Mutations in a minibinder against RaiA

The target is the ribosome-associated translation inhibitor RaiA from Planctomycetota.

Target sequence: MEIVITAIHSEISSSVKSYARDKVSRLDKYFDKAKKTNVNIHAEPGNYDVELICNANHHTFTVNVHTKESVQEAIDLAVDKMSTQLKRSKGKLKGHKGKERRKKLAKDIKRVTQRLQKLEMVARKLEKEVGDDGFFNKYEEFFEAADEAK

Starting binder sequence: SIPQVMRNGAILQREAQETAEGRRALLIYSQRVGIRLYQLRRAGEISDDDKEAMDRLLDRSIEILEAQ

Backbone model:
Amino acid sequence: MEIVITAIHSEISSSVKSYARDKVSRLDKYFDKAKKTNVNIHAEPGNYDVELICNANHHTFTVNVHTKESVQEAIDLAVDKMSTQLKRSKGKLKGHKGKERRKKLAKDIKRVTQRLQKLEMVARKLEKEVGDDGFFNKYEEFFEAADEAK
Amino acid sequence: SIPQVMRNGAILQREAQETAEGRRALLIYSQRVGIRLYQLRRAGEISDDDKEAMDRLLDRSIEILEAQ
């Protein structure tokens, strides 16, 4: 995984850069295909901000943290927050085509729902059903076959 | 079976164009087919070919019902 560390409107020591690199590199064990992580650090007394931007699994993950205590704390919080997001993302992205499959499924479900809405509108336009159960026994096997089709 | 659903659907599509009883039966049938397609698609238990066949059945049935 490539790690790029940038100081934002401030200077950061080589010690801070080494700390950030070490902590961010540990994210590799929480996801399979991280390509690059950008670490943007602002560090002034009482005002520490860290942004992580991670490109993994065809997604971009971003976290932002702020603390008044130290830059090391901001880095730790950012890495912890990112690891939580990555763990959640792994649970949602089972298989290499899971996202594409879910998008296709959602589209198909929407189209079936639209057809059901049209049928409901037709039902409302028909006269009140004067239902006689004997009247529809003629088609009961048709209805049962539809309900159980595989 | 899905082939049976298609054959039964064609029968009701014809009867819907001839009688009010057939029209009401096609409406109820089409609602059940749509619900079943929804269930099968969510479960991942239907082939693309069978899904397309059920889609075509529903589209034709809606066309018949809306024309009357």

All structures and binding outcomes here are computer predictions, not measurements.

Mutant 1. E15M/R36V is a much poorer predicted binder than the starting design, which remains the template. In the template, binder Glu15 hydrogen-bonds to target Tyr139, and binder Arg36 to the target backbone at Asp147 and Ala149. Neither nonpolar replacement is suited to such bonds. That may explain the drop, but the mutant cannot be placed reliably, and neither mutation can be singled out.

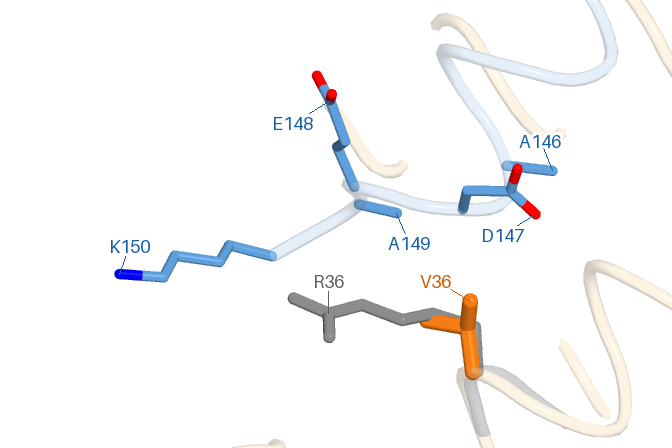
R36V on the template's pose near Ala146 to Lys150, with the old side chain gray, the new orange and target residues blue. Dashes in these pictures mark polar contacts in a single prediction; the text goes by what most predictions agree on, which may be fewer bonds.

Mutant 2. Y29F gives a poorer predicted binder. Both rings lie against target Phe142, Phe143 and Ala146 from the binder's second helix, so the contacts do not explain the cost of removing the hydroxyl.

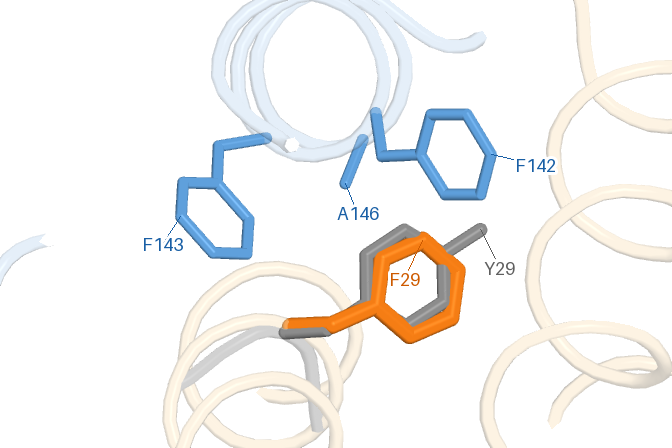
Y29F beside target Phe142, Phe143 and Ala146, with the template overlaid on the mutant's pose.

Mutant 3. With L27W/R36L, the design is a much poorer predicted binder. No dependable pose emerges. Tryptophan may be too bulky where binder Leu27 fits against target Leu119, Val122, Ala123 and Leu126. Alternatively, losing binder Arg36 and its hydrogen bonds may be responsible, as is possible in mutant 1.

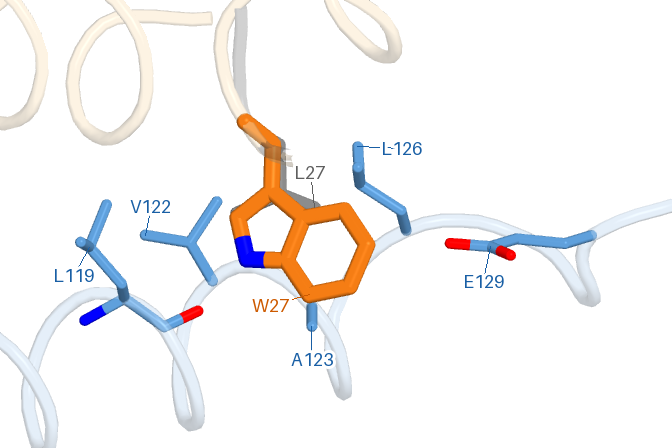
L27W laid onto the template's pose, near target Leu119, Val122, Ala123 and Leu126.

Mutant 4. R41L/M54R is a better predicted binder and becomes the template. Binder Arg41 forms a salt bridge with target Asp108 but sits near the like-charged Lys104; leucine removes both interactions while still touching target Asp108 and Ile109. In the binder's third helix, Met54 has no stable contact, whereas Arg54 hydrogen-bonds to the target backbone at Ala149 and Lys150. Relieved repulsion, the new bonds or both could account for the gain.

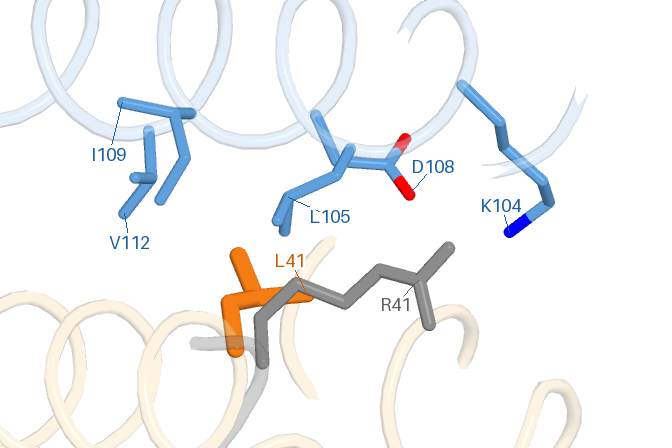
R41L among target Lys104, Leu105, Asp108, Ile109 and Val112.

Mutant 5. N8Y/Y38E leaves predicted binding about the same and is not kept. In the binder's first helix, Asn8 touches only target Phe142, while Tyr8 also reaches Glu141 and Ala145. Binder Glu38 keeps the original tyrosine's contact with target Val112 but loses Ile109. A gain at one site may offset a loss at the other.

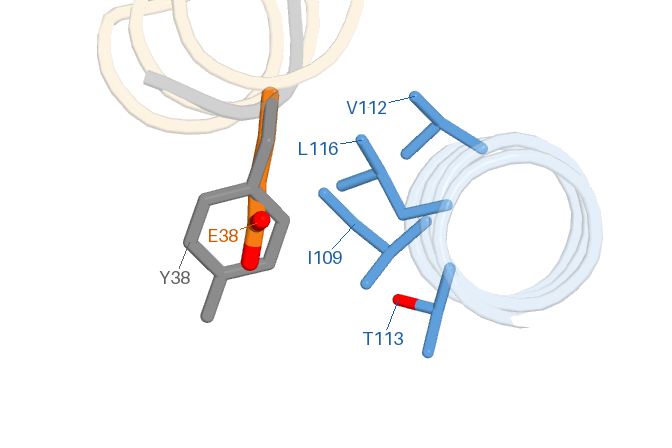
Y38E beside target Ile109, Val112, Thr113 and Leu116.

Mutant 6. R24P/L40S is a comparable predicted binder to the template. Binder Pro24 retains target Phe136 but gives up arginine's contacts with Val130 and Phe135. At binder position 40, serine swaps packing against target Lys150 for a hydrogen bond to its backbone, and binder Ile2 and Glu45 lose that lysine. These contacts appear dispensable or compensated.

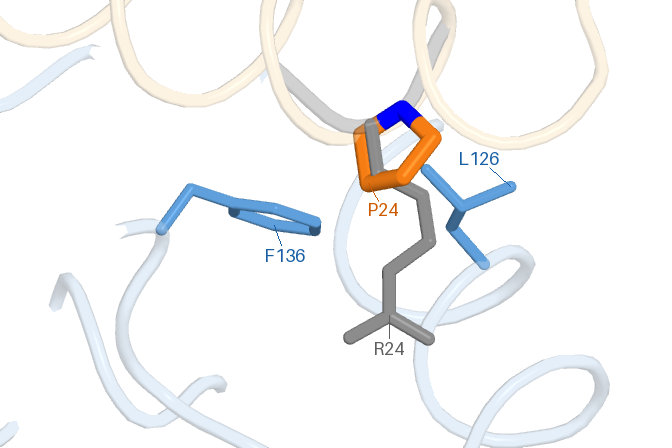
R24P near target Leu126 and Phe136, with the template overlaid on the mutant's pose.

Mutant 7. E15D/R54M makes little difference to predicted binding. Binder Asp15, though shorter than glutamate, preserves the hydrogen bond to target Tyr139. Restoring binder Met54 removes the bonds to target Ala149 and Lys150 at no evident net cost, which hints that R41L contributes more to mutant 4.

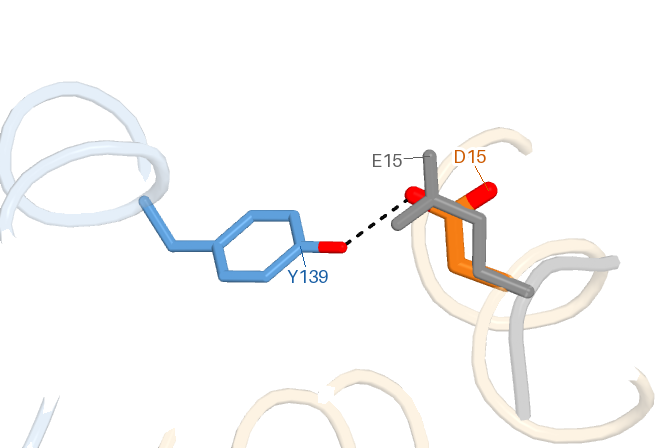
E15D beside target Tyr139.

Mutant 8. Q31R/E45D is neither a better nor a poorer predicted binder. Binder Gln31 rests on target Leu119, whereas arginine only grazes Leu116, Leu119 and Glu120. In a binder loop, Asp45 maintains glutamate's salt bridge to target Lys150, so either acid seems to serve.

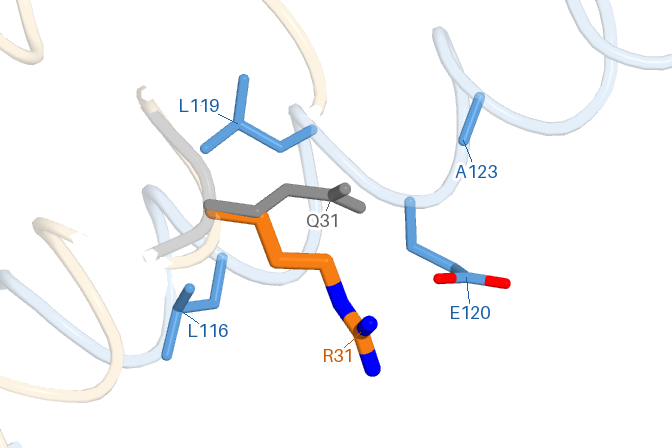
Q31R near target Leu116, Leu119, Glu120 and Ala123.

Mutant 9. G22F/L58I yields a much poorer predicted binder. Its placement on the target is uncertain. Binder Gly22 has no lasting target contact, but a large ring there might disrupt the binder's own helix packing. Binder Leu58 lies against target Arg115, and the β-branched isoleucine may suit that helical site less well. The two effects cannot be separated.

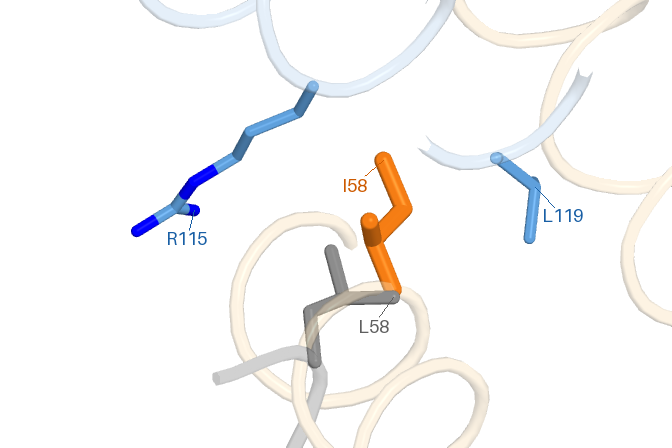
L58I beside target Arg115 and Leu119.

Mutant 10. After I11V, predicted binding is essentially unchanged. Both side chains touch target Phe142, suggesting that isoleucine's extra carbon adds little.

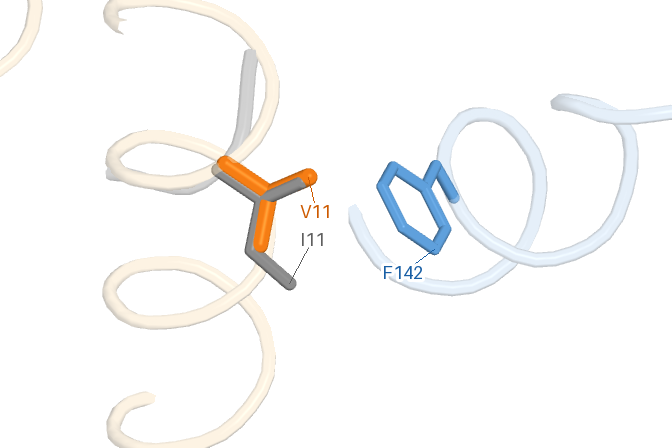
I11V beside target Phe142.

Mutant 11. L37F/D59E is a similar predicted binder to the template. Binder Phe37 meets target Val112 just as leucine does. Binder Glu59 touches target Arg115 but lacks aspartate's salt bridge, so that charge pair does not appear essential here.

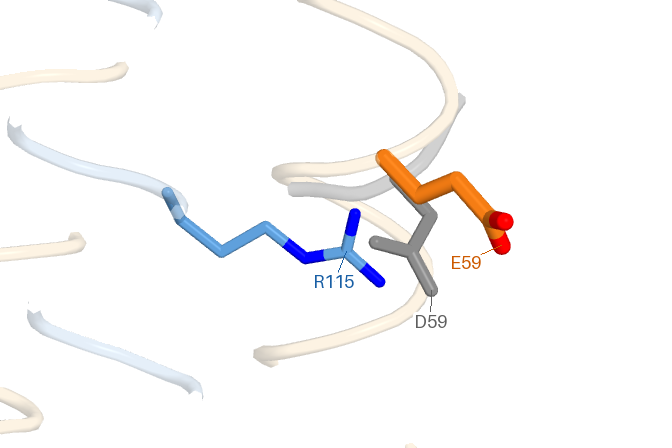
D59E beside target Arg115.

Mutant 12. R24L produces a better predicted binder and joins R41L/M54R in the template. Binder Arg24 hydrogen-bonds to the backbone of target Val130 and touches Val130, Phe135 and Phe136. Leucine keeps only Phe135, while binder Glu21 gains contact with target Tyr139. A compact nonpolar side chain plausibly suits this aromatic patch better than a charged one. Proline brings no such gain in mutant 6, perhaps because it strains the helix or is paired with L40S.

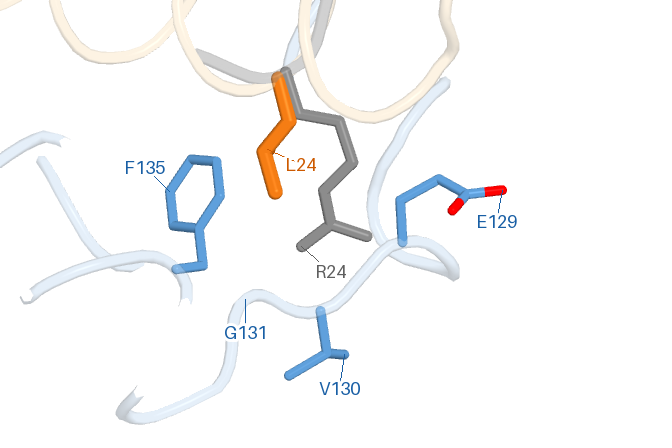
R24L near target Glu129, Val130, Gly131 and Phe135, with the earlier binder overlaid on the mutant's pose.

Mutant 13. A43L has no appreciable effect on predicted binding. Neither residue at this second-helix position engages the target consistently, so the added nonpolar surface presumably goes unused.

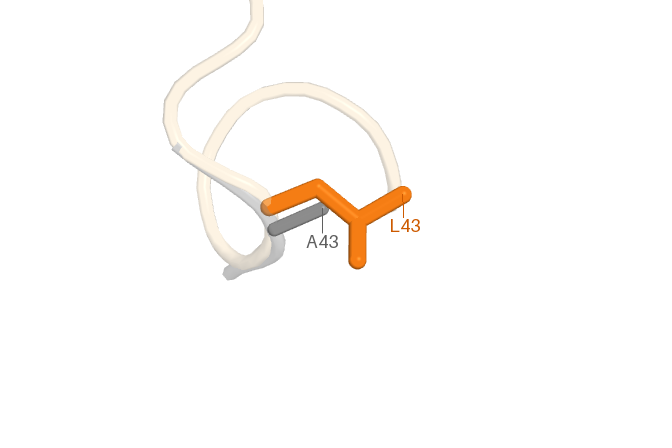
A43L, with no target residue near enough to draw.

Mutant 14. E21K/L41S is a poorer predicted binder. Reversing the charge of binder Glu21 removes its salt bridge to target Lys138 and its contact with Tyr139. Binder Ser41 hydrogen-bonds to target Asp108 but loses leucine's contact with Ile109, and binder Lys51 cedes its Asp108 salt bridge to binder Arg54. Either the charge reversal or the lost nonpolar packing could be responsible.

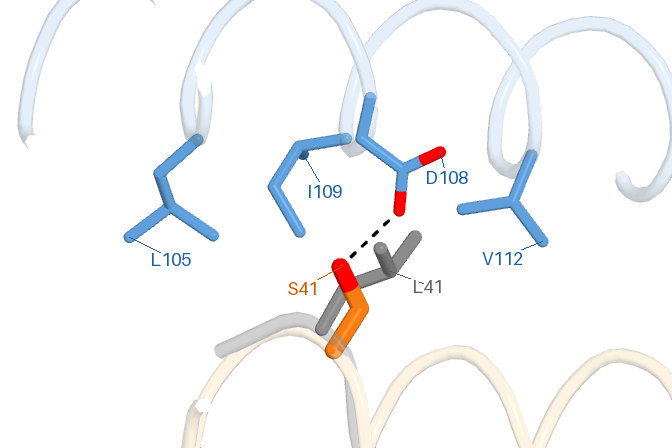
L41S among target Leu105, Asp108, Ile109 and Val112.

Mutant 15. I28E roughly matches the template as a predicted binder. Binder Ile28 touches target Phe135, Phe136 and Phe143, whereas glutamate keeps only Phe143, and binder Glu21 also loses contacts, including its salt bridge to target Lys138. The contacts do not explain why this is tolerated, though it suggests that losing that bridge is not enough to account for mutant 14.

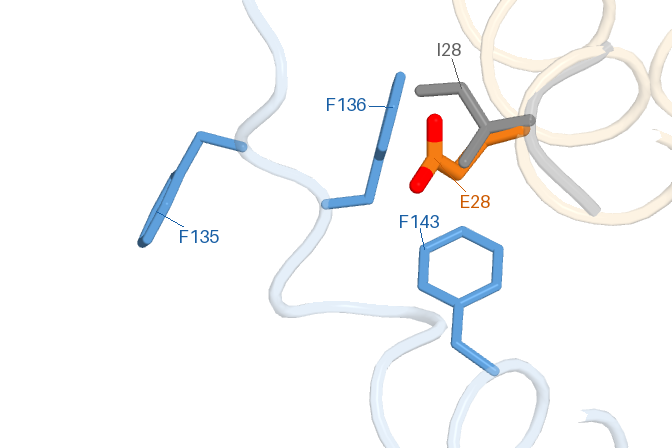
I28E beside target Phe135, Phe136 and Phe143.

Mutant 16. L27F makes the design a poorer predicted binder. The ring retains target Leu119, Ala123 and Leu126 but loses Val122. This aliphatic surface seems to fit leucine better than a large, flat ring, consistent with the tryptophan in mutant 3.

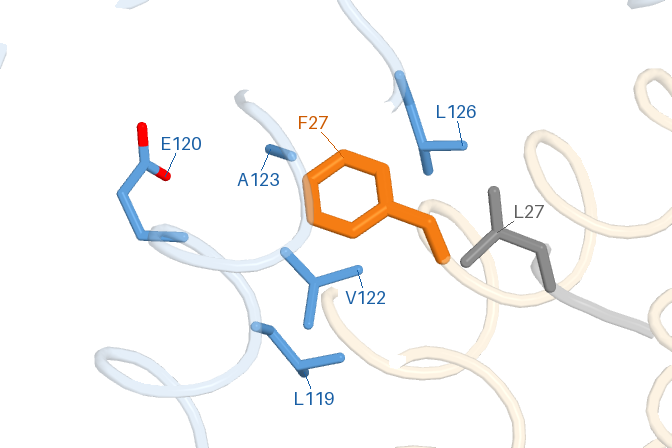
L27F among target Leu119, Glu120, Val122, Ala123 and Leu126.

Mutant 17. N8Y/Y29F is a better predicted binder, and both mutations enter the template. Binder Tyr8 extends asparagine's contact with target Phe142 to Glu141 and Ala145, and hydrogen-bonds to Glu141. Binder Gln4 and Val5 also gain target Ala145, while binder Phe29 keeps tyrosine's partners. Because Y29F alone is unfavorable in mutant 2, Tyr8 is the likelier source of the gain. However, the templates differ, and N8Y gives no net gain alongside Y38E.

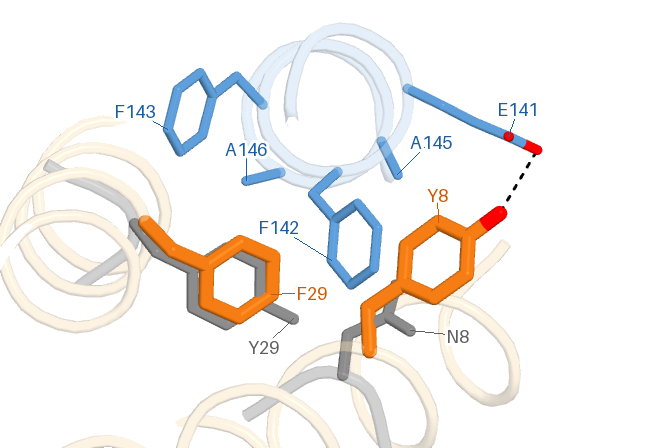
N8Y/Y29F beside target Glu141, Phe142, Phe143, Ala145 and Ala146.

Mutant 18. L24R/R54M results in a poorer predicted binder, and the template stands. Binder Arg24 touches target Phe135 as leucine does, without regaining its bond to Val130. Binder Met54 loses arginine's packing and backbone hydrogen bond at target Ala149. Mutants 7 and 12 point toward position 24 as the main cause, although this pair does not isolate it.

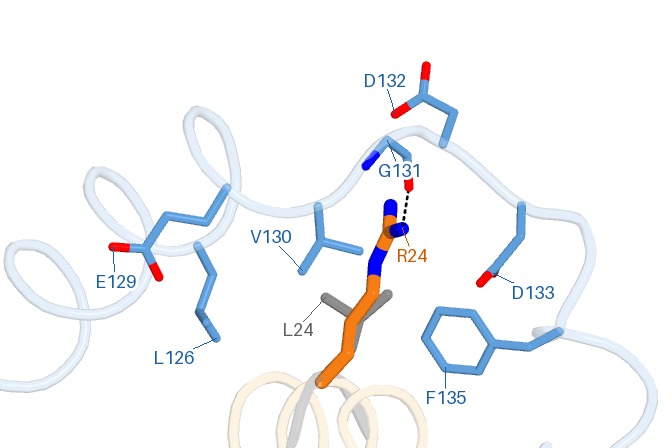
L24R near target Leu126, Glu129 to Asp133, and Phe135.

The best design is mutant 17, which carries N8Y/R24L/Y29F/R41L/M54R and is a much better predicted binder than the starting design. Its interface is modelled with confidence.

Final binder sequence: SIPQVMRYGAILQREAQETAEGRLALLIFSQRVGIRLYQLLRAGEISDDDKEARDRLLDRSIEILEAQ

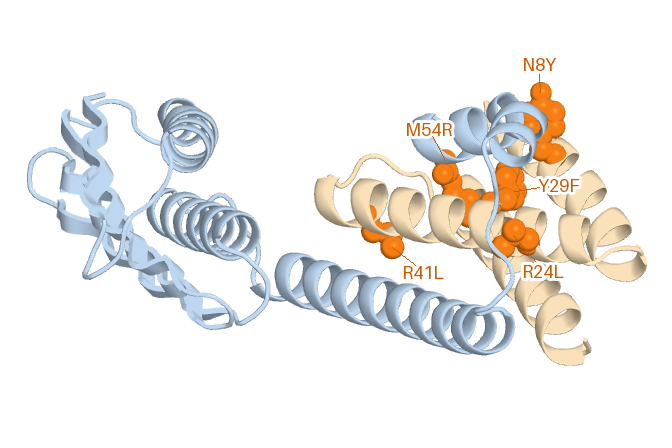
The final complex, with the target pale blue, the binder pale orange and side chains that differ from the start as orange spheres.

Against this target, the predictions favor a binder that covers two largely nonpolar surfaces. The target's aromatic patch of Phe135, Phe136, Tyr139, Phe142 and Phe143 is met by the binder's first two helices, with leucine preferred at position 24 and, probably, tyrosine at 8 alongside a ring at 29. The target's aliphatic stretch from Ile109 to Leu126 favors leucine at binder position 27 and, on evidence from paired mutations, at 41, where a positive charge would sit near target Lys104.

Among the polar contacts, binder Arg36 appears worth keeping for its hydrogen bonds to the target's C-terminal backbone, although it is never mutated alone. The case for binder Arg54 is weaker. Acids at binder positions 15 and 45 can be shortened, and positions 11, 28 and 43 tolerate the replacements tried. The predictions disfavor aromatic residues at binder position 27, arginine at 24 and Y29F alone in the starting design. With less certainty, since each comes paired with another mutation, they also argue against nonpolar residues at 15 or 36, lysine at 21, serine at 41, a bulky ring at 22 and isoleucine at 58.